# Substitutions in a minibinder directed at a Bacillales NADH dehydrogenase

The surface covered by the binder on this NADH dehydrogenase from Bacillales is largely hydrophobic. It comprises a strand at the end of the target chain, the helix preceding it, and an adjoining patch of nonpolar and polar side chains. The 64-residue minibinder meets it with a short strand and two helices. All structures and binding outcomes are computational estimates, and none has been measured.

Target sequence: MAKKKFVYFVSLSSNVPYVLKKALKSAEEENEISIFFDLDGARVLDKRYLKIMERTHNIDLQKMMQQALDKGIKFFGCQMNVLIADGLELVEGAELSGVATFLETAYQADAVLTY

Starting binder sequence: QPPPSVIYIPKKNRPPIRPVLDDLLRMARRAEEEAARNPDGRPGVPRFTHRLIRLFIRAARRLQ

Predicted complex (target, then binder):
């Protein structure tokens, strides 16, 4: 049974590596972690974007995301950001969700951490 | 290094935030349904729904 339930809300893609490090550490403490990616932050859920970011300054981003998924951290992308993007290649293991899902999840959480 | 913004939602704070949550849920669901039916409205919906998230966060923070 998870000790605490934390919801991370990230809206800037540049914060994602930091958020993943914090979430991974929290998951090691057996906490239940969900990460919601909105606005610019949701771009990291597109495989094409990840390839660009890895070339420029985040070589290990895909690996960190896979480590988080392997630890049971849930990834939710804002479906309105993703539905607008033509030709999206969603990261495997991520889910599309609406703002309503975020609000319900956050309401039930022990803490919400925003980035 | 981004500073984290942490908001705790203990059980005692949930009843007073519930009416705000219900209003935001109704607005969020309506906006998403309208965006699905009206392609011309889609570009503005992510900013509007993000603002709804920020309003929820502000309401929860006021109770701490």
């Amino acid at each position: 049974m998870a000790k605490k339930k934390f919801v991370y809300f990230v809206s800037l893609s540049s914060n994602v590596p930091y958020v993943l490090k914090k979430a991974l550490k929290s998951a090691e403490e057996e906490n239940e972690i969900s990460i919601f990616f909105d606005l610019d932050g949701a771009r990291v859920l597109d495989k094409r974007y990840l390839k660009i970011m890895e070339r420029t300054h985040n070589i290990d981003l895909q690996k960190m995301m896979q480590q988080a998924l392997d630890k049971g951290i849930k990834f939710f992308g804002c479906q309105m950001n993703v539905l607008i993007a033509d030709g999206l290649e969603l990261v495997e293991g991520a889910e599309l969700s609406g703002v309503a899902t975020f609000l319900e999840t956050a309401y039930q959480a022990d803490a919400v951490l925003t980035y | 290094q981004p500073p984290p913004s942490v908001i705790y939602i203990p059980k005692k704070n949930r009843p007073p935030i519930r009416p705000v949550l219900d209003d935001l849920l109704r607005m969020a669901r309506r906006a998403e349904e309208e965006a699905a039916r009206n392609p011309d409205g889609r570009p503005g919906v992510p900013r509007f729904t993000h603002r709804l998230i920020r309003l929820f966060i502000r309401a929860a923070r006021r109770l701490q």

Each variant is made from, and compared with, the best design so far, called the parent. Substituted residues always belong to the binder.

## Ile9 to Val and Leu25 to Glu

Scoring of Ile9 to Val with Leu25 to Glu places the variant far below the parent in predicted binding. In the parent, the Ile9 backbone hydrogen-bonds to that of target Asp110, and Leu25 rests against target Ala100, Leu103 and Glu104. The variant cannot be placed reliably on the target. A carboxylate beside nonpolar residues and Glu104 is a plausible cause, although the two substitutions are not separated.

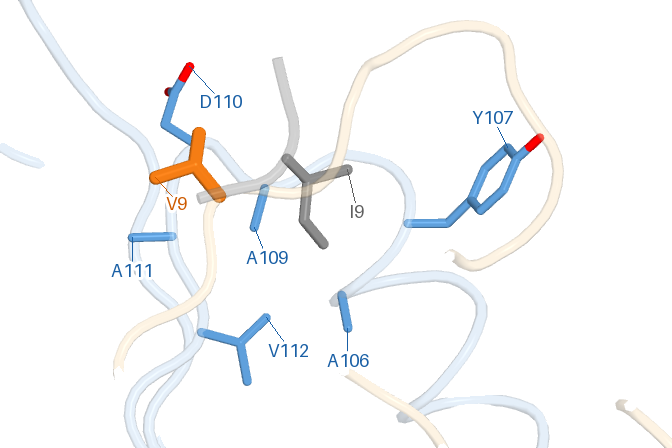
Ile9 to Val near target Tyr107, Asp110 and Val112, with the old side chain gray, the new one orange and target residues blue. Throughout, dashed lines are the polar contacts of just the one model drawn; the discussion ignores those that don't recur across predictions.

## Arg14 to Lys

Bearing Arg14 to Lys, the binder is predicted to bind more strongly, and this variant becomes the parent. Arg14, in the first helix, hydrogen-bonds to the backbone of target Tyr107, Gln108 and Ala109. Lysine keeps the bonds to Tyr107 and Ala109 but leaves Gln108, while binder Pro46 loses contact with target Met80. Either cation suits the exposed carbonyls at the end of a helix, and the contacts do not explain the gain.

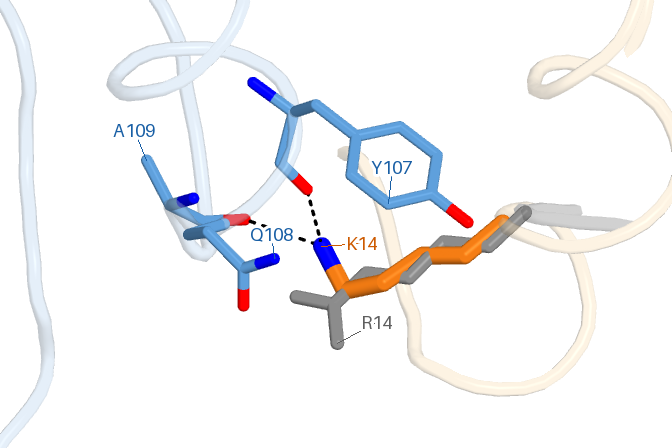
Arg14 to Lys beside target Tyr107, Gln108 and Ala109.

## Val45 to Pro and Pro46 to Tyr

In the variant combining Val45 to Pro and Pro46 to Tyr, modelled recognition of the target is much poorer. Position 46, in the second helix, exchanges target Ile84 for Leu39, Met80 and Asn81, whereas position 45 loses its hold on Met80. That loss, or strain from shifting a proline within the helix, may outweigh the contacts tyrosine adds.

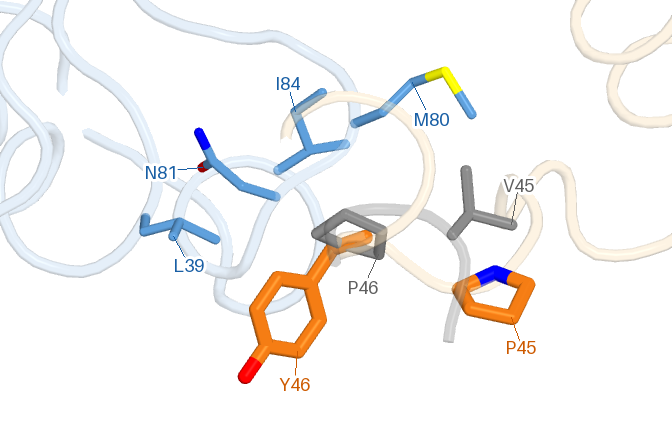
Val45 to Pro and Pro46 to Tyr with target Leu39, Met80, Asn81 and Ile84.

## Val6 to Tyr and Pro15 to Trp

With Val6 to Tyr and Pro15 to Trp, the predicted association deteriorates sharply, and no dependable binding mode emerges. In the parent, Val6 on the binder strand lies against target Leu113, while Pro15 only grazes target Tyr107. Either aromatic ring could crowd its surroundings.

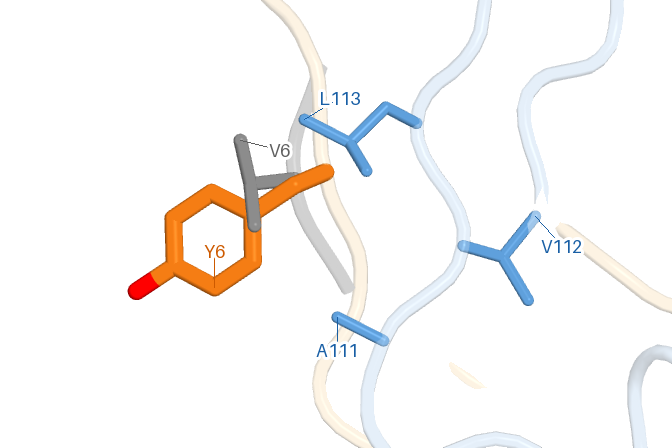
Val6 to Tyr opposite target Ala111, Val112 and Leu113.

## Leu24 to Val and Pro46 to Lys

Leu24 to Val with Pro46 to Lys ranks far below the parent in computed binding. Position 24 stays at the margin of target Leu103. Lys46 retains target Ile84, reaches Met80 and hydrogen-bonds to Asn81, and binder Lys11 gains a salt bridge to target Asp110. However, binder Lys14 loses hydrogen bonds to target Tyr107 and Ala109, and binder Leu21 separates from Leu103. A looser fit along the target helix may cost more than the new contacts return.

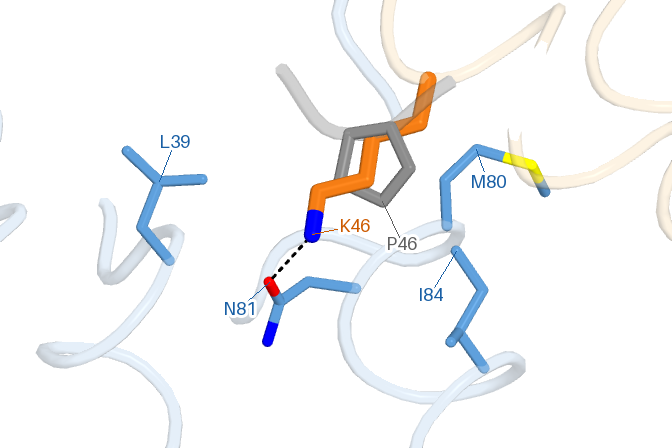
Pro46 to Lys among target Leu39, Met80, Asn81 and Ile84.

## Ile17 to Thr and Arg47 to Glu

Carrying Ile17 to Thr and Arg47 to Glu, the binder is expected to bind far less strongly, and its placement becomes uncertain. In the parent, Ile17 leans on target Tyr107, and Arg47 brushes target Leu39. Threonine offers the ring less nonpolar surface, and the charge reversal could be unfavorable near target Asp38. Either may contribute.

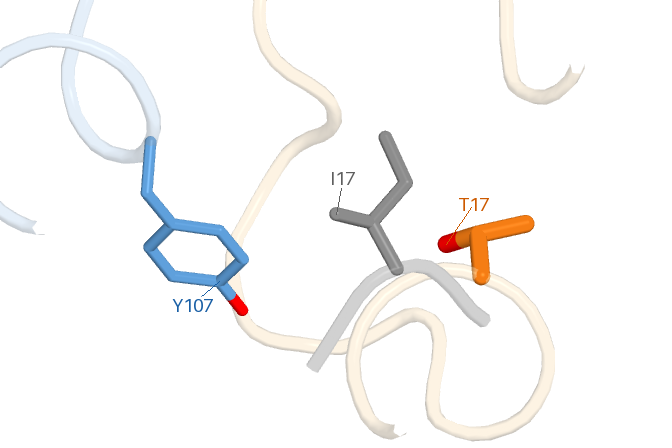
Ile17 to Thr beside target Tyr107, with the variant superimposed on the parent's pose.

## Gln1 to Asn

In the Gln1 to Asn variant, predicted recognition is much poorer. Gln1, at the binder's amino terminus, contacts target Tyr18 in the parent, but the variant has no well-defined position on the target. The amide is retained and only a methylene is removed, so this peripheral contact does not readily explain so large an effect.

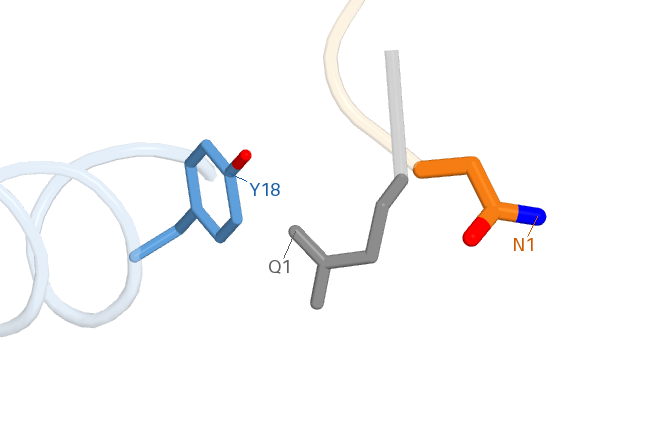
Gln1 to Asn next to target Tyr18.

## Tyr8 to Pro and Glu32 to Asp

With Tyr8 to Pro and Glu32 to Asp, the modelled association weakens greatly, leaving no trustworthy arrangement of the complex. The parent sets Tyr8 against target Ala111 and Glu32 against target Met80. Proline restricts the backbone and may distort the pairing strand, while aspartate shortens the reach from the first helix.

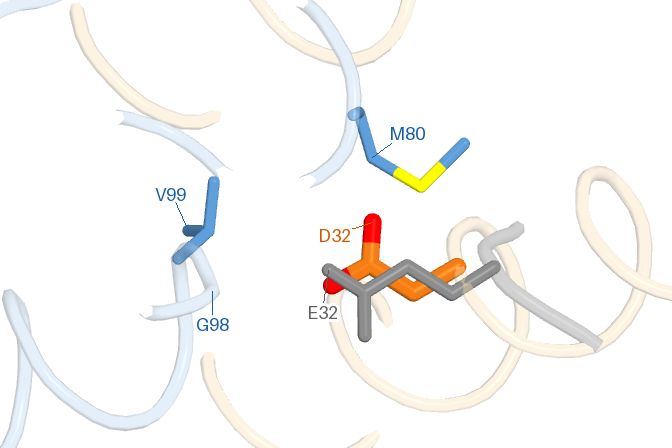
Glu32 to Asp near target Met80, Gly98 and Val99, with the variant overlaid on the parent's pose.

## Leu21 to Tyr and Pro46 to His

Scoring places Leu21 to Tyr with Pro46 to His above the parent in predicted binding, and both substitutions are carried forward. Tyr21 keeps the leucine's contacts with target Leu103 and Tyr107 and extends to Glu104. His46 trades target Ile84 for Met80 and a hydrogen bond to Asn81. Nearby, binder His50 shifts from target Phe9 toward Asp38.

Broader coverage of the target helix and a compact polar ring at position 46 may both help. The Asn81 bond alone is an unlikely explanation, because Lys46 also makes it.

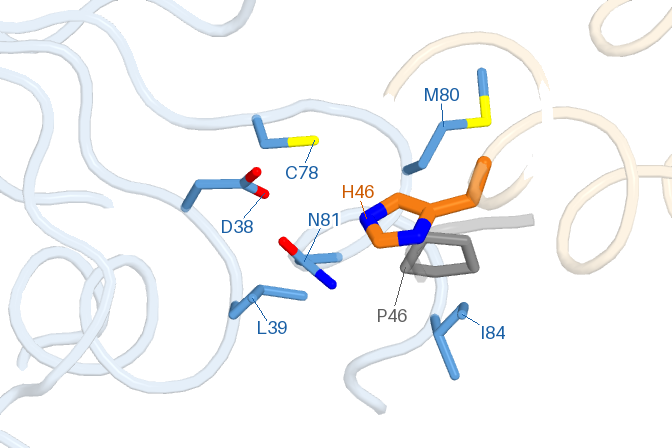
Pro46 to His with target Asp38, Leu39, Met80, Asn81 and Ile84.

## Ala28 to Glu and Ala35 to Asp

Bearing Ala28 to Glu and Ala35 to Asp, the binder is predicted to bind much more weakly and finds no reliable orientation. In the parent, these first-helix alanines sit against target Ala100 and Met80, respectively. Larger, charged groups probably fit poorly at such close nonpolar contacts, where they would have to shed water.

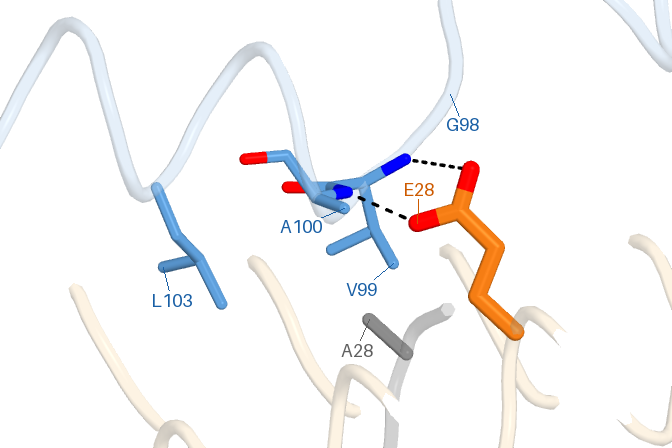
Ala28 to Glu facing target Gly98, Val99, Ala100 and Leu103.

## Arg18 to Met

In the Arg18 to Met variant, computed recognition is far poorer. Arg18 lies against target Tyr107, which methionine scarcely reaches. Binder Lys14 and Ile17 also lose their packing against this tyrosine, and Lys14 loses a hydrogen bond to its backbone. Arginine, whose flat cationic group suits aromatic rings, therefore appears to support the whole cluster.

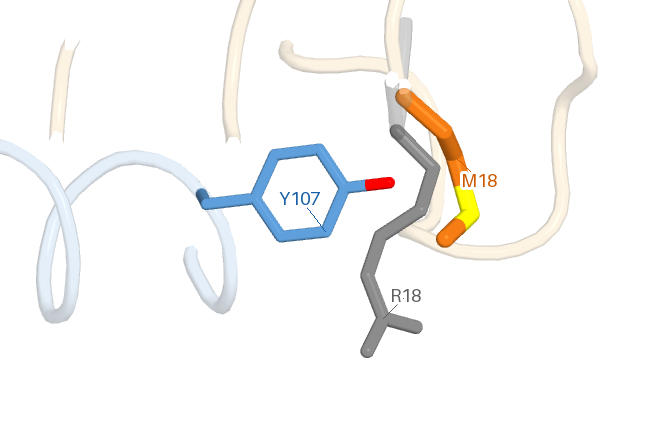
Arg18 to Met beside target Tyr107.

## Ile9 to His and Lys14 to Thr

With Ile9 to His and Lys14 to Thr, the predicted association deteriorates. His9 still hydrogen-bonds to the backbone of target Asp110, but the pairing between the two backbones is lost there, as is the contact of binder Tyr8 with target Ala111. Thr14 makes no persistent contact and is probably too short to replace the lysine's bonds to target Tyr107 and Ala109.

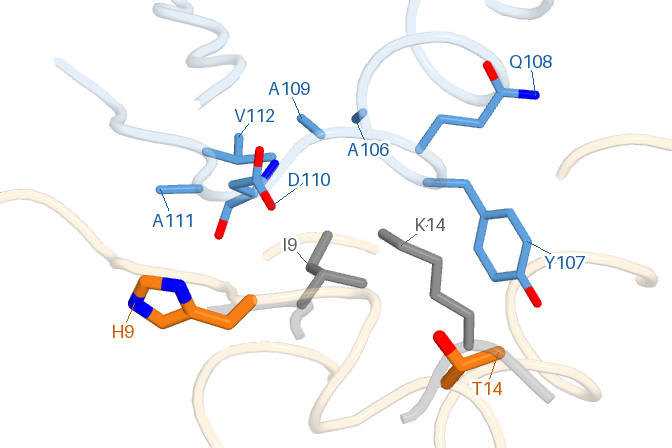
Ile9 to His and Lys14 to Thr along target Ala106 through Val112.

## Val6 to Leu

Val6 to Leu scores about level with the parent in modelled binding, and valine is retained. Both side chains rest on target Leu113, suggesting that this strand position accepts a slightly larger aliphatic group without benefiting from it.

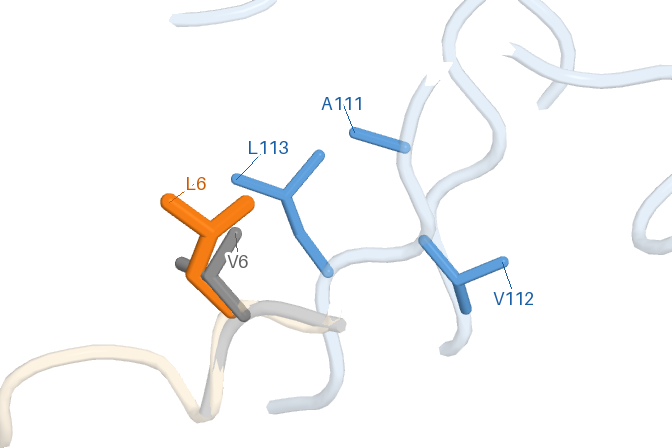
Val6 to Leu opposite target Ala111, Val112 and Leu113.

## Ala28 to Leu and Arg29 to Pro

Carrying Ala28 to Leu and Arg29 to Pro, the binder has far lower predicted affinity and no settled placement. In the parent, Ala28 fits against target Ala100, and Arg29 forms a salt bridge with target Glu104. Proline cannot form that bridge and may disrupt the helix, while leucine may be too bulky for the alanine's space.

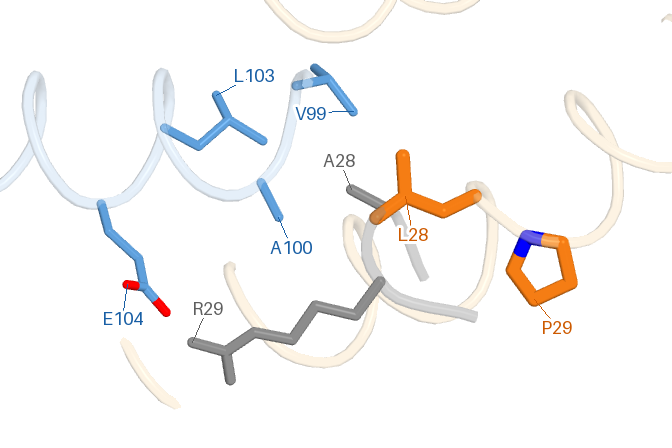
Ala28 to Leu and Arg29 to Pro with target Val99, Ala100, Leu103 and Glu104.

## Arg18 to Phe

In the Arg18 to Phe variant, modelled recognition is poorer. Phenylalanine maintains contact with target Tyr107, and binder Ile9 and Lys11 gain contacts nearby, so the contacts alone do not account for the decline. Taken with the larger drop for methionine, the result suggests that a flat group partly replaces arginine but that its charge or polarity also matters.

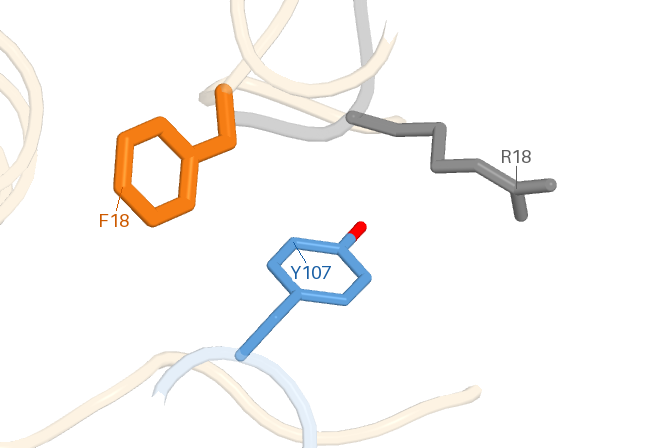
Arg18 to Phe beside target Tyr107, with the parent superimposed on the variant's pose.

## Glu32 to Leu

With Glu32 to Leu, the computed association falls steeply, and the bound geometry is unresolved. The parent's Glu32 sits against target Gly98 and hydrogen-bonds to the backbone of Val99, at the start of the target helix. A carboxylate suits the free amide groups at a helix start, and leucine presumably fails because it cannot accept such bonds.

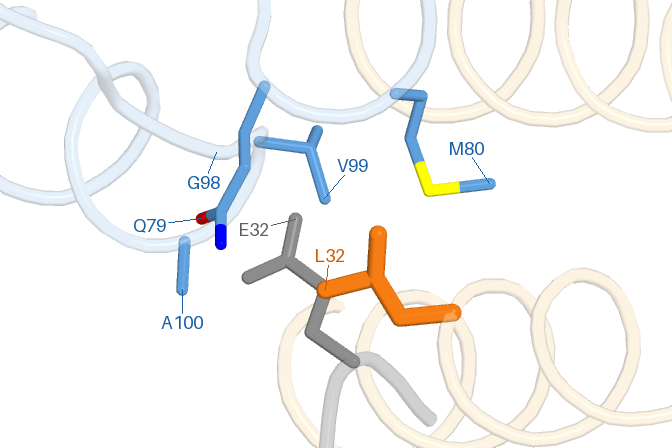
Glu32 to Leu near target Met80, Gly98, Val99 and Ala100.

## Ile7 to Val and Arg42 to Val

Ile7 to Val with Arg42 to Val ranks above the parent in predicted binding, and this variant becomes the parent. Val7 preserves the backbone pairing with target Val112 and also nestles against that residue. Val42 rests on target Met80, which arginine only skims. Binder Val45 gains contact with Met80 and binder His50 with target Phe9, although binder Ile17 leaves target Tyr107. Closer nonpolar packing at either substituted site could underlie the gain.

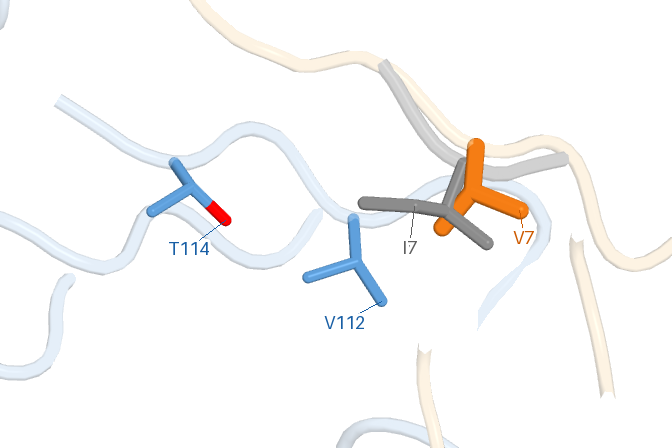
Ile7 to Val alongside target Val112 and Thr114.

## Tyr21 to Trp and Phe56 to Trp

Bearing Tyr21 to Trp and Phe56 to Trp, the binder is expected to bind much less strongly and cannot be positioned with confidence. The parent's two rings converge from separate helices on target Leu103 and Tyr107, with Phe56 also meeting Ala106. This shared space may be too tight for one or both indoles.

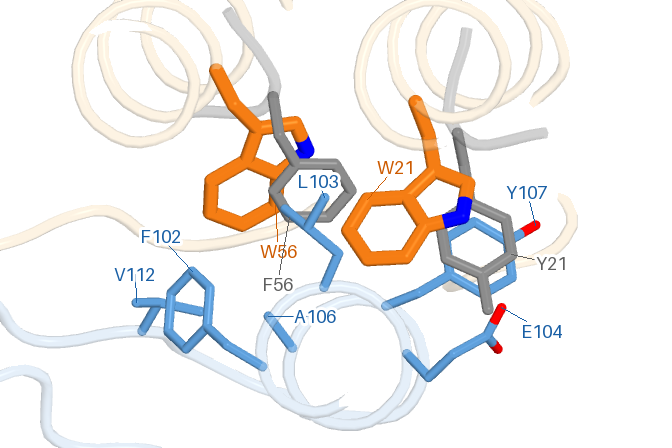
Tyr21 to Trp and Phe56 to Trp around target Leu103, Glu104, Ala106 and Tyr107.

## Pro10 to Glu and Ile53 to Gln

In the variant with Pro10 to Glu and Ile53 to Gln, predicted recognition is far poorer, with no credible bound arrangement. In the parent, Ile53 occupies a hydrophobic patch formed by target Phe9, Val99 and Phe102, and loop residue Pro10 lightly touches target Asp110. Burying an amide in that patch and placing an acid near Asp110 are both plausible penalties.

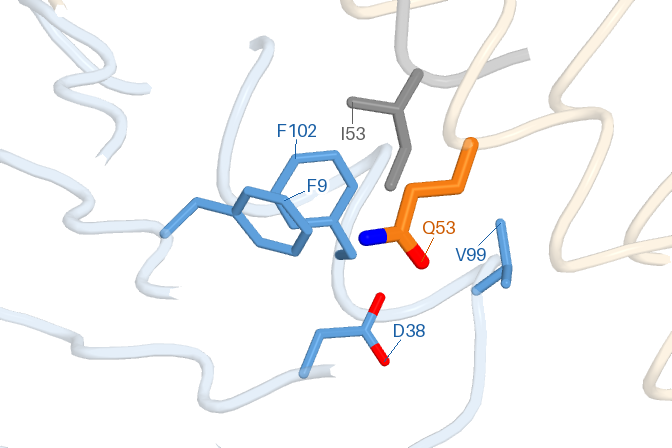
Ile53 to Gln among target Phe9, Asp38, Val99 and Phe102.

## The resulting design and the target's preferences

The best design carries Ile7 to Val, Arg14 to Lys, Leu21 to Tyr, Arg42 to Val and Pro46 to His. Its predicted binding is far better than that of the starting binder, and its interface is modelled with confidence.

Final binder sequence: QPPPSVVYIPKKNKPPIRPVYDDLLRMARRAEEEAARNPDGVPGVHRFTHRLIRLFIRAARRLQ

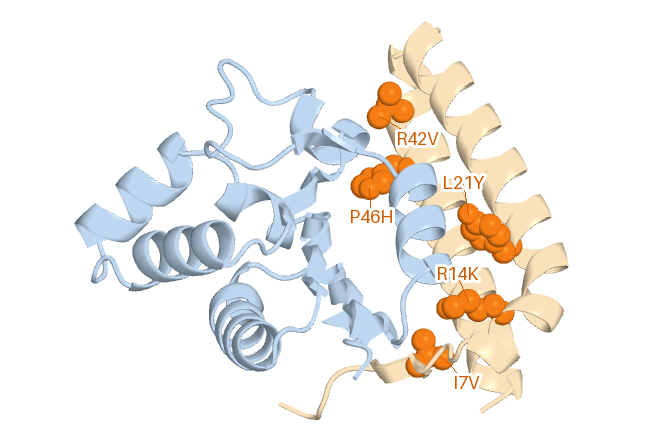
The final complex, with the target pale blue, the binder pale orange and side chains that differ from the start as orange spheres.

The predictions favor a binder whose residues 5 to 9 pair with the target backbone at Thr114, Val112 and Asp110, with modest aliphatic side chains at positions 6 and 7. Around target Tyr107 and Leu103, they favor lysine at 14, arginine at 18, tyrosine at 21 and phenylalanine at 56. Toward the start of that target helix, the preferred arrangement has nonpolar Leu25, small Ala28, Arg29 paired with target Glu104, and Glu32 accepting backbone hydrogen bonds.

On the binder's second helix, the favored design covers target Met80 with valines at 42 and 45 and fills the hydrophobic patch with Ile53, while His46 and His50 both hydrogen-bond to target Asp38.

The predictions disfavor nonpolar replacements for Arg18 or Glu32 and, for unclear reasons, shortening Gln1. Paired substitutions, whose individual effects remain uncertain, also argue against new prolines in the strand or helices, tryptophans at 21 and 56, and charged or polar groups at the nonpolar positions 25, 28, 35 and 53.